A binder at this site has to cover a greasy helical surface while satisfying the polar groups set into it. The target, a ribosomal protein eL8/eL30/eS12/Gadd45 domain-containing protein from the Terrabacteria group, presents leucines and a phenylalanine alongside asparagine, aspartate and arginine. All structures and effects of sequence changes were inferred computationally, not measured.

Target: MSIDKKDQILNLLGLATRARKIKTGEEIVISEMRRGNVKLVILSEDAAANVTKTIKNKCATYHVTLLTFATRFELGYAIGKESRVVLGIIDIGFSKKLKTMIHDFHEE

Starting nanobody: EVQLVESGGGLVQPGRSLTLSCAASGFTLSNFEAGWYRQAPGKQRELVAAILAGVKTYADSVKGRFTISRDNAKNSIYLQMNSLRPEDTALYYCAAIFVVLGIDYWGQGTQVTVSS

Here is the predicted structure of the unmutated complex.
Amino acid sequence: MSIDKKDQILNLLGLATRARKIKTGEEIVISEMRRGNVKLVILSEDAAANVTKTIKNKCATYHVTLLTFATRFELGYAIGKESRVVLGIIDIGFSKKLKTMIHDFHEE
Amino acid sequence: EVQLVESGGGLVQPGRSLTLSCAASGFTLSNFEAGWYRQAPGKQRELVAAILAGVKTYADSVKGRFTISRDNAKNSIYLQMNSLRPEDTALYYCAAIFVVLGIDYWGQGTQVTVSS
């Protein structure tokens, strides 16, 4: 079986969700960033301009890594929802692996 | 012909240990998220431990007491459960999940009962 790098990233997001290591929703993720709980923010590639600007600014303010990946529907499906624009990863182990995998995916 | 078969459950006293085994057939387990879930009567099924892409994760309630491992040559995963408590009593399921393909395979479950 040939496993696509994108699919591997989405599968890992699914596991992180079942492990209760993901927060979602703009307001919830910002609140958790303010509390120091978020280790990585993933923003969908198709996020609206106003959401993108807000999340970029907050990630800069709270010193949280921000990566862009996938559509809102791909992110939603991976975590058992219809669509999601903003994910906050609250676990360092998942965060480190996701950063590596997303960086590798984008270099190709 | 896809199967996941759990074994190793039983009745044990608090503070004792058990090892659960799960053997997969009909597919290559290492291509999937592989893990252990449990369900106590009247409760929702919860993740206990899983491994995917070299990342291991554990429920907070079992961290430091349980260890998941994988043996690719035997197409199997294991759960070492130390310092067992009455609240660990549950039906334990082996699962193999591939979210993007909409695949989840489940075993029949093996009962673990921790009681004096």

Numbering is sequential along each chain and follows no antibody scheme. At the start, the binder's CDR2 covered target L12, L15 and F94, its CDR3 backbone hydrogen-bonded to target N11, and its E33, Y37 and I97 met target R18. Each round was compared with the parent sequence, the best design up to that point.

## Round 1: position 52

In a word, the prediction for L52->G was better. In CDR2, leucine had rested against target N11, L12 and L15, whereas glycine only grazed the two leucines. Binder E33 gained contact with target N11 and a hydrogen bond to the L12 backbone, and binder A53 also reached L12, suggesting that the neighbours used the freed space. The change was kept.

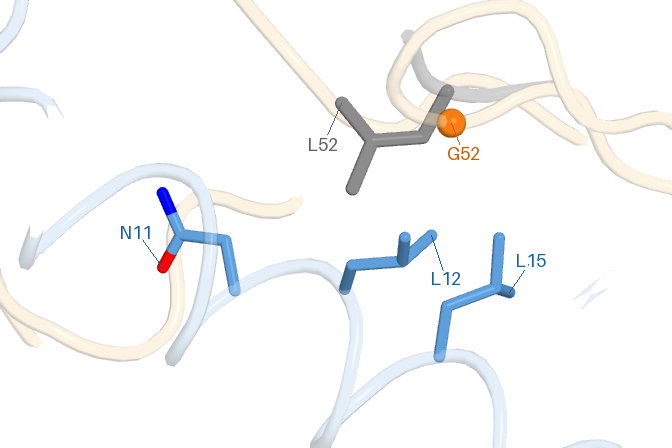
L52->G near target N11, L12 and L15, with the old side chain gray, the new residue orange and target residues blue. Throughout, dashed lines are the polar contacts of just the one model drawn; the description keeps to bonds found in a majority of the models.

## Round 2: position 100

As a result of V100->L, much predicted affinity was lost. This CDR3 valine had touched target D7 and L10 while its backbone bonded to target N11. The variant could not be placed reliably; perhaps the longer side chain did not fit. Valine stayed.

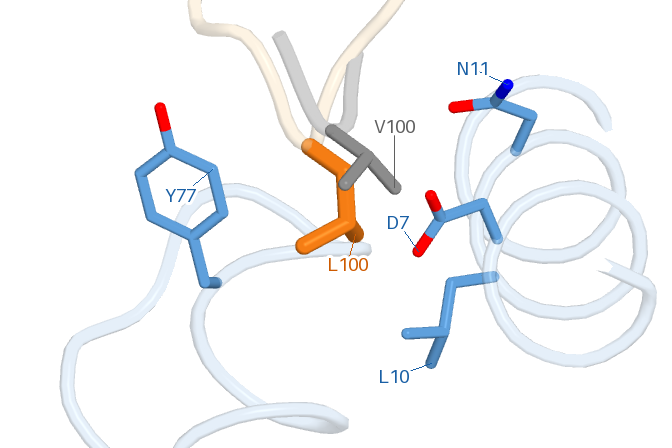
V100->L near target D7, L10 and N11.

## Round 3: position 55

For V55->A, the model expected binding to fall sharply. The CDR2 valine had lain against target F94 and K97, which alanine was probably too short to cover. No dependable binding arrangement emerged, and the change was dropped.

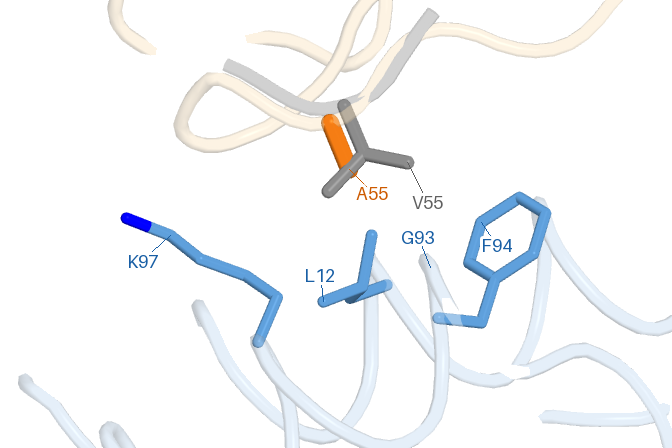
V55->A beside target F94 and K97.

## Round 4: position 99

The computed verdict on V99->Y was far worse. In CDR3, valine had contacted target A78 and made a backbone hydrogen bond to target N11. A ring may have crowded that bond, though the variant's placement was too uncertain to tell. The parent sequence stood.

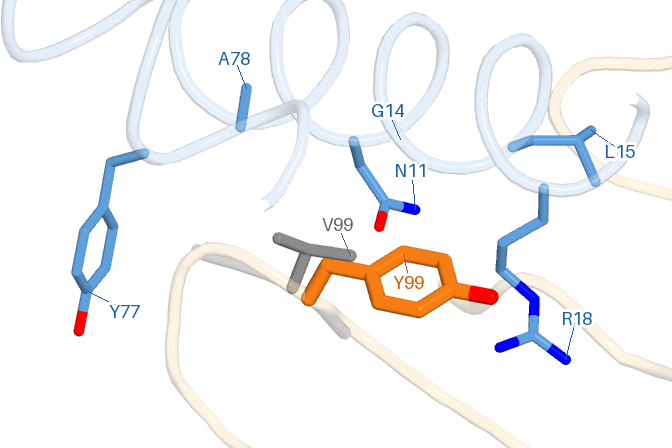
V99->Y among target N11, G14, R18 and A78.

## Round 5: positions 51 and 57

With I51->P + T57->N, predicted affinity dropped steeply. Within CDR2, I51 had only brushed target L15, while T57 had covered target L15, A19 and F94. No convincing complex was obtained. Proline could have distorted the backbone, or asparagine could have suited the nonpolar patch poorly; both were discarded.

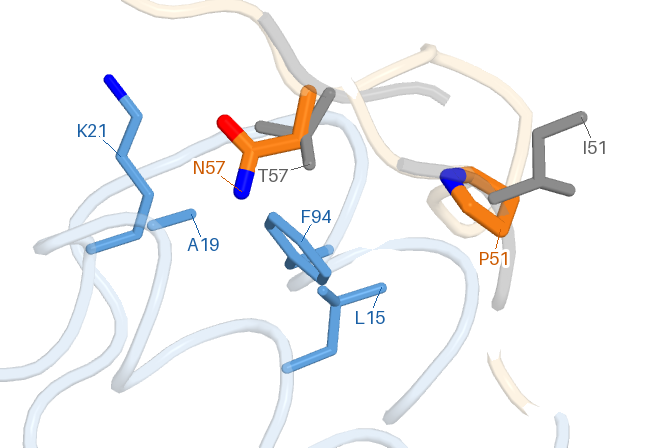
I51->P + T57->N, laid onto the earlier design's pose, near target L15, A19 and F94.

## Round 6: position 99

For V99->W, binding was expected to fall a long way. As with tyrosine, no reliable arrangement replaced valine's contacts with target N11 and A78. The two results suggested little room for an aromatic side chain here, and valine remained.

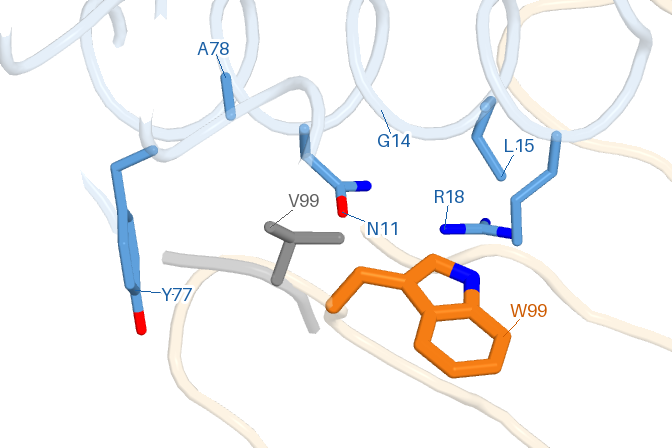
V99->W among target N11, G14, R18 and A78.

## Round 7: position 32

Summed up in a word, F32->Y was predicted to be worse. The CDR1 phenylalanine had touched target M1. The variant's position on the target was uncertain, leaving the cost of the added hydroxyl unexplained. Phenylalanine was retained.

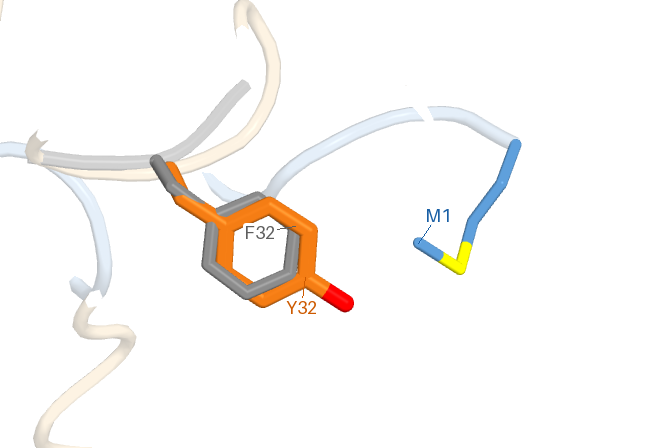
F32->Y beside target M1.

## Round 8: positions 52 and 102

As a result of G52->Y + G102->S, modelled affinity was neither gained nor lost. Both glycines had made only glancing contact. Tyrosine now met target N11 and L12, and the CDR3 serine hydrogen-bonded to target Y77, but the contacts that binder E33 and A53 had gained in round 1 disappeared. Gains and losses may have cancelled, and neither change was kept.

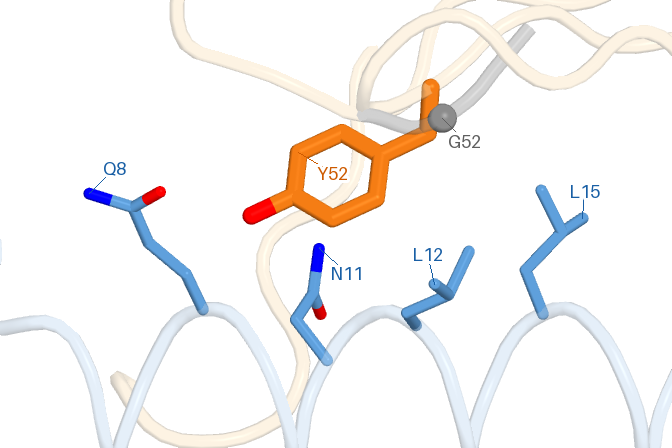
G52->Y near target Q8, N11, L12 and L15.

## Round 9: position 98

For F98->Y, the model expected binding to rise greatly. The CDR3 phenylalanine had lain against target M1, I3 and N11. Tyrosine gave up M1, kept the other two, and added packing and a hydrogen bond with target D7. Its hydroxyl, a good donor for a carboxylate, was the likely source of the gain. This became the parent sequence.

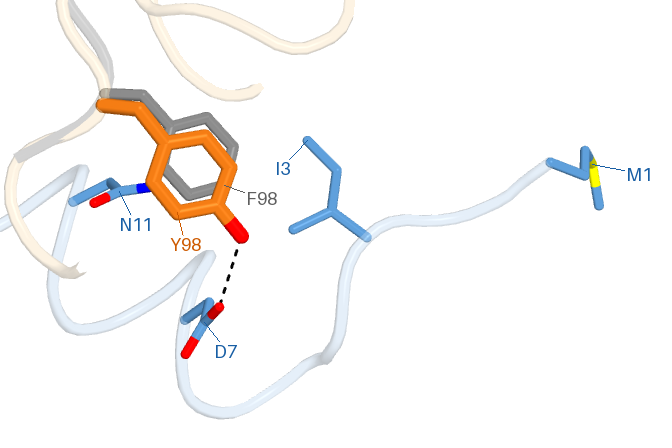
F98->Y among target M1, I3, D7 and N11.

## Round 10: positions 53 and 101

The one-word forecast for A53->Q + L101->R was better. In CDR2, glutamine kept alanine's contacts with target L12 and M101 and extended to Q8 and K97. In CDR3, where leucine had lacked a steady partner, arginine touched target M1 and formed a salt bridge with target D7.

Binder E33 lost its bonds to target L12 and R18, and binder V99 left target A78. The new contacts apparently outweighed these losses, though this round could not divide the credit. Both changes were carried forward.

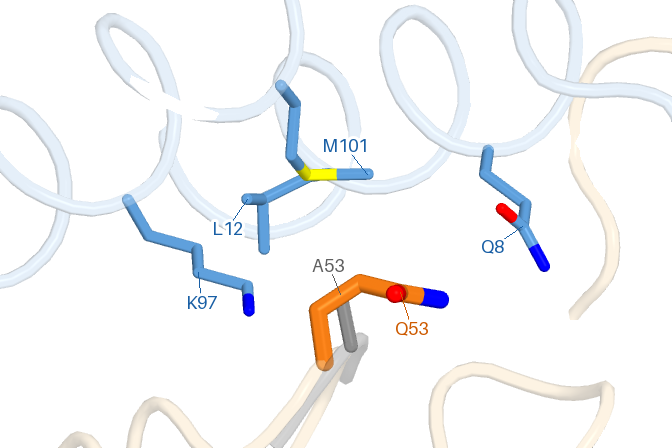
A53->Q among target Q8, L12, K97 and M101.

## Round 11: positions 33 and 55

With E33->S + V55->I, predicted affinity was lost. In CDR1, serine kept glutamate's contact with target L15 but not N11, while isoleucine covered target F94 and K97 as valine had. Binder A50 also left target L15. A new hydrogen bond from binder Q53 to target Q8 and renewed contact with target A78 evidently did not compensate, and the pair was dropped.

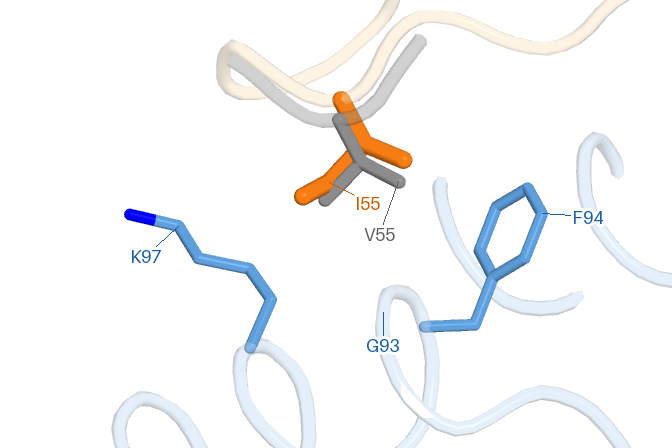
V55->I beside target G93, F94 and K97.

## Round 12: position 33

For E33->R, the model expected binding to fall heavily. Glutamate had sat against target N11 and L15, and the variant found no trustworthy placement. A long, positive side chain near target R18 plausibly brought crowding and repulsion. Glutamate stayed.

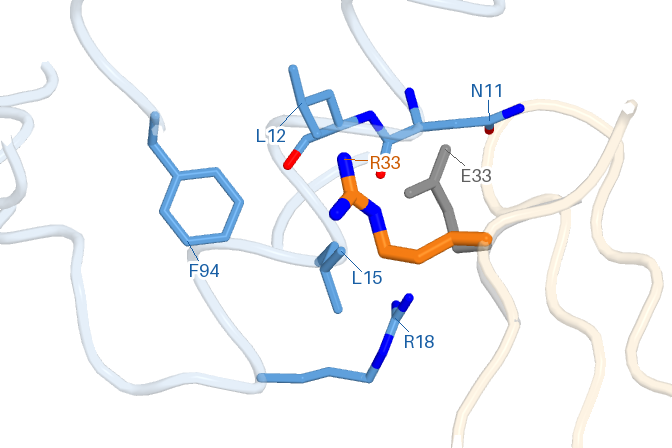
E33->R, laid onto the earlier design's pose, near target N11, L15 and R18.

## Round 13: positions 52 and 55

In short, G52->N + V55->I was predicted to be far worse. Asparagine pressed on target L12, which glycine had only skimmed, and isoleucine kept valine's partners. Binder Q53 traded packing on target L12 and K97 for a backbone hydrogen bond to K97, while binder E33 left target N11 and regained its R18 salt bridge. Filling position 52 may have displaced these neighbours, but isoleucine's share was unknown. Neither change was adopted.

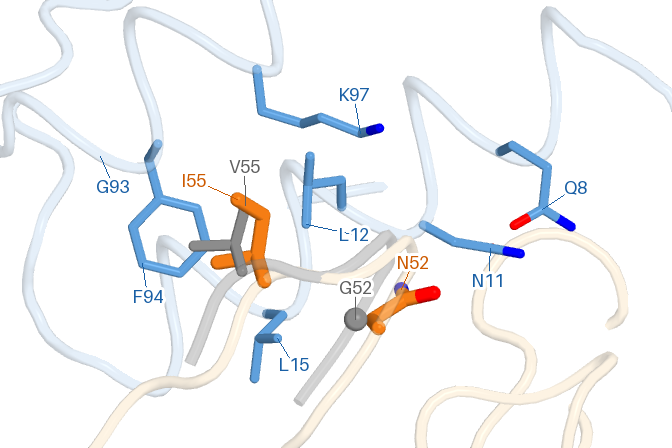
G52->N + V55->I near target N11, L12, F94 and K97.

## Round 14: position 101

As a result of R101->S, computed affinity declined. Serine found no lasting partner, giving up arginine's contact with target M1 and salt bridge with target D7. Binder E33 recovered its bonds to target L12 and R18, seemingly without making up the difference. This argued that arginine contributed in its own right, and it stayed.

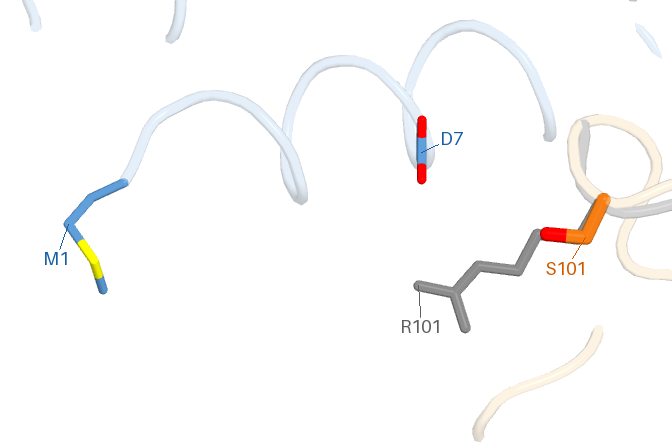
R101->S near target M1 and D7.

## Round 15: positions 99 and 101

For V99->T + R101->L, the model expected binding to hold. Threonine, shaped like valine, preserved the interactions with target N11, touched target A78 and hydrogen-bonded to target R18. Leucine lost arginine's hold on target M1 and D7 and scarcely reached Y77. The new hydrogen bond may have offset the missing salt bridge, but threonine was not tried alone. The parent sequence stood.

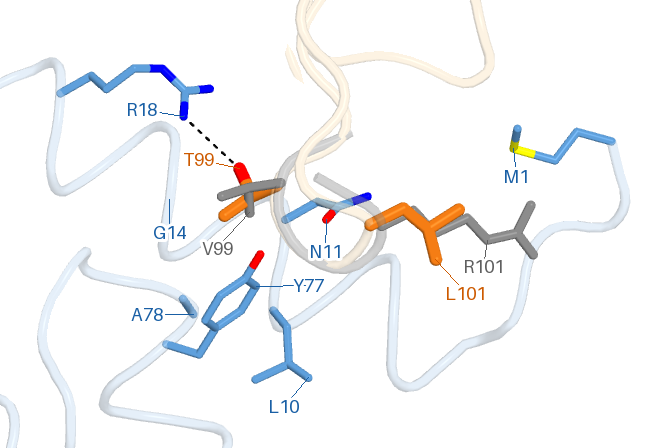
V99->T + R101->L near target M1, N11, R18, Y77 and A78.

## Round 16: position 33

Put briefly, the prediction for E33->H was much worse. Histidine retained contact with target L15 but not N11, and binder A50 came away from L15, although binder V99 regained target A78. The serine variant had shown the same losses, so contacts alone did not explain the larger penalty. The change was rejected.

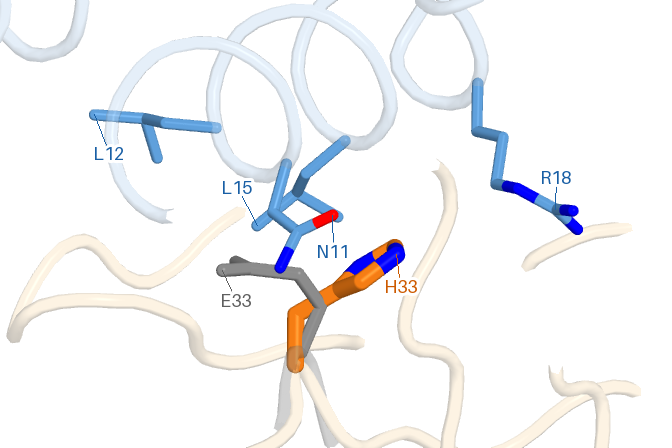
E33->H among target N11, L12, L15 and R18.

## Round 17: positions 53 and 98

With Q53->L + Y98->S, a great deal of predicted affinity was lost. Leucine kept all of glutamine's partners except target K97. Serine hydrogen-bonded to target N11 but surrendered tyrosine's packing and its bond to target D7, and binder R101 lost its D7 salt bridge too. Releasing that aspartate seemed the likelier cause, although the changes were not separated. Both were dropped.

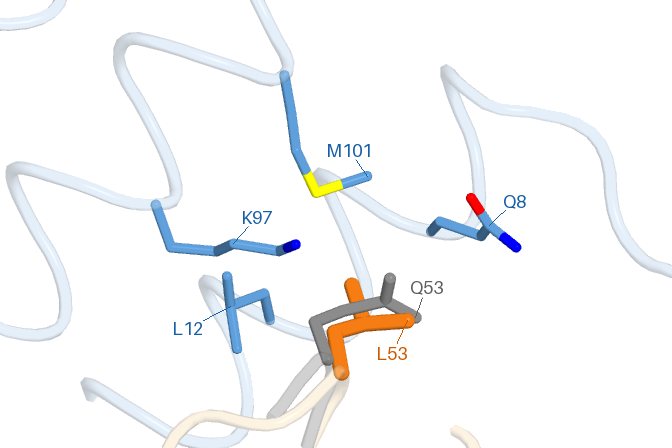
Q53->L among target Q8, L12, K97 and M101.

## Round 18: position 97

For I97->A, binding was expected to fall steeply. The CDR3 isoleucine had leaned on target R18, which alanine hardly reached, and binder V99 lost its packing against target N11. Binder E33 regained its bonds to target L12 and R18, but these apparently could not replace nonpolar bulk beside the arginine. Isoleucine was retained.

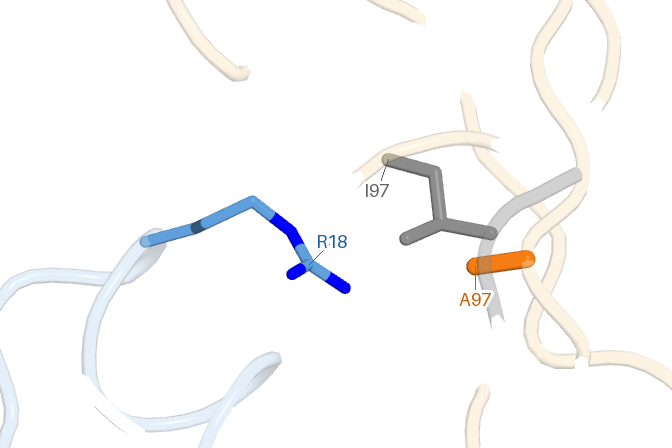
I97->A beside target R18.

## What the predictions favor

The best design carried L52->G + A53->Q + F98->Y + L101->R. It was predicted to bind far better than the starting nanobody, with a confidently modelled interface.

Final sequence: EVQLVESGGGLVQPGRSLTLSCAASGFTLSNFEAGWYRQAPGKQRELVAAIGQGVKTYADSVKGRFTISRDNAKNSIYLQMNSLRPEDTALYYCAAIYVVRGIDYWGQGTQVTVSS

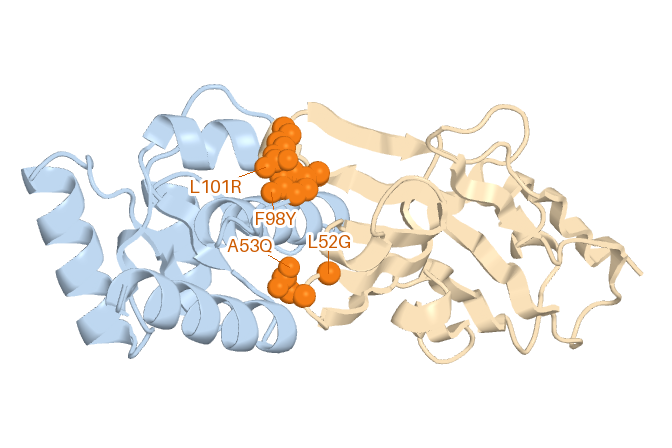
The whole final complex, with the target pale blue, the binder pale orange and side chains that differ from the start as orange spheres.

The predictions favor a CDR3 that engages target D7 twice, through tyrosine at binder position 98 and arginine at 101. They favor compact, beta-branched residues at 99 and 100, whose backbones bond to target N11, and isoleucine's bulk at 97 against target R18. In CDR2 they favor glycine at 52, valine at 55 against target F94 and, on evidence from paired changes only, glutamine at 53 and threonine at 57. In CDR1, glutamate at 33 was preferred even without its salt bridge.

The modelling argues against aromatics at binder position 99, leucine at 100, alanine at 55 or 97, tyrosine at 32, and arginine or histidine at 33. The framework went untested, including binder Y37, which bonded to target R18, and binder K63, which ended up near the like-charged target K21.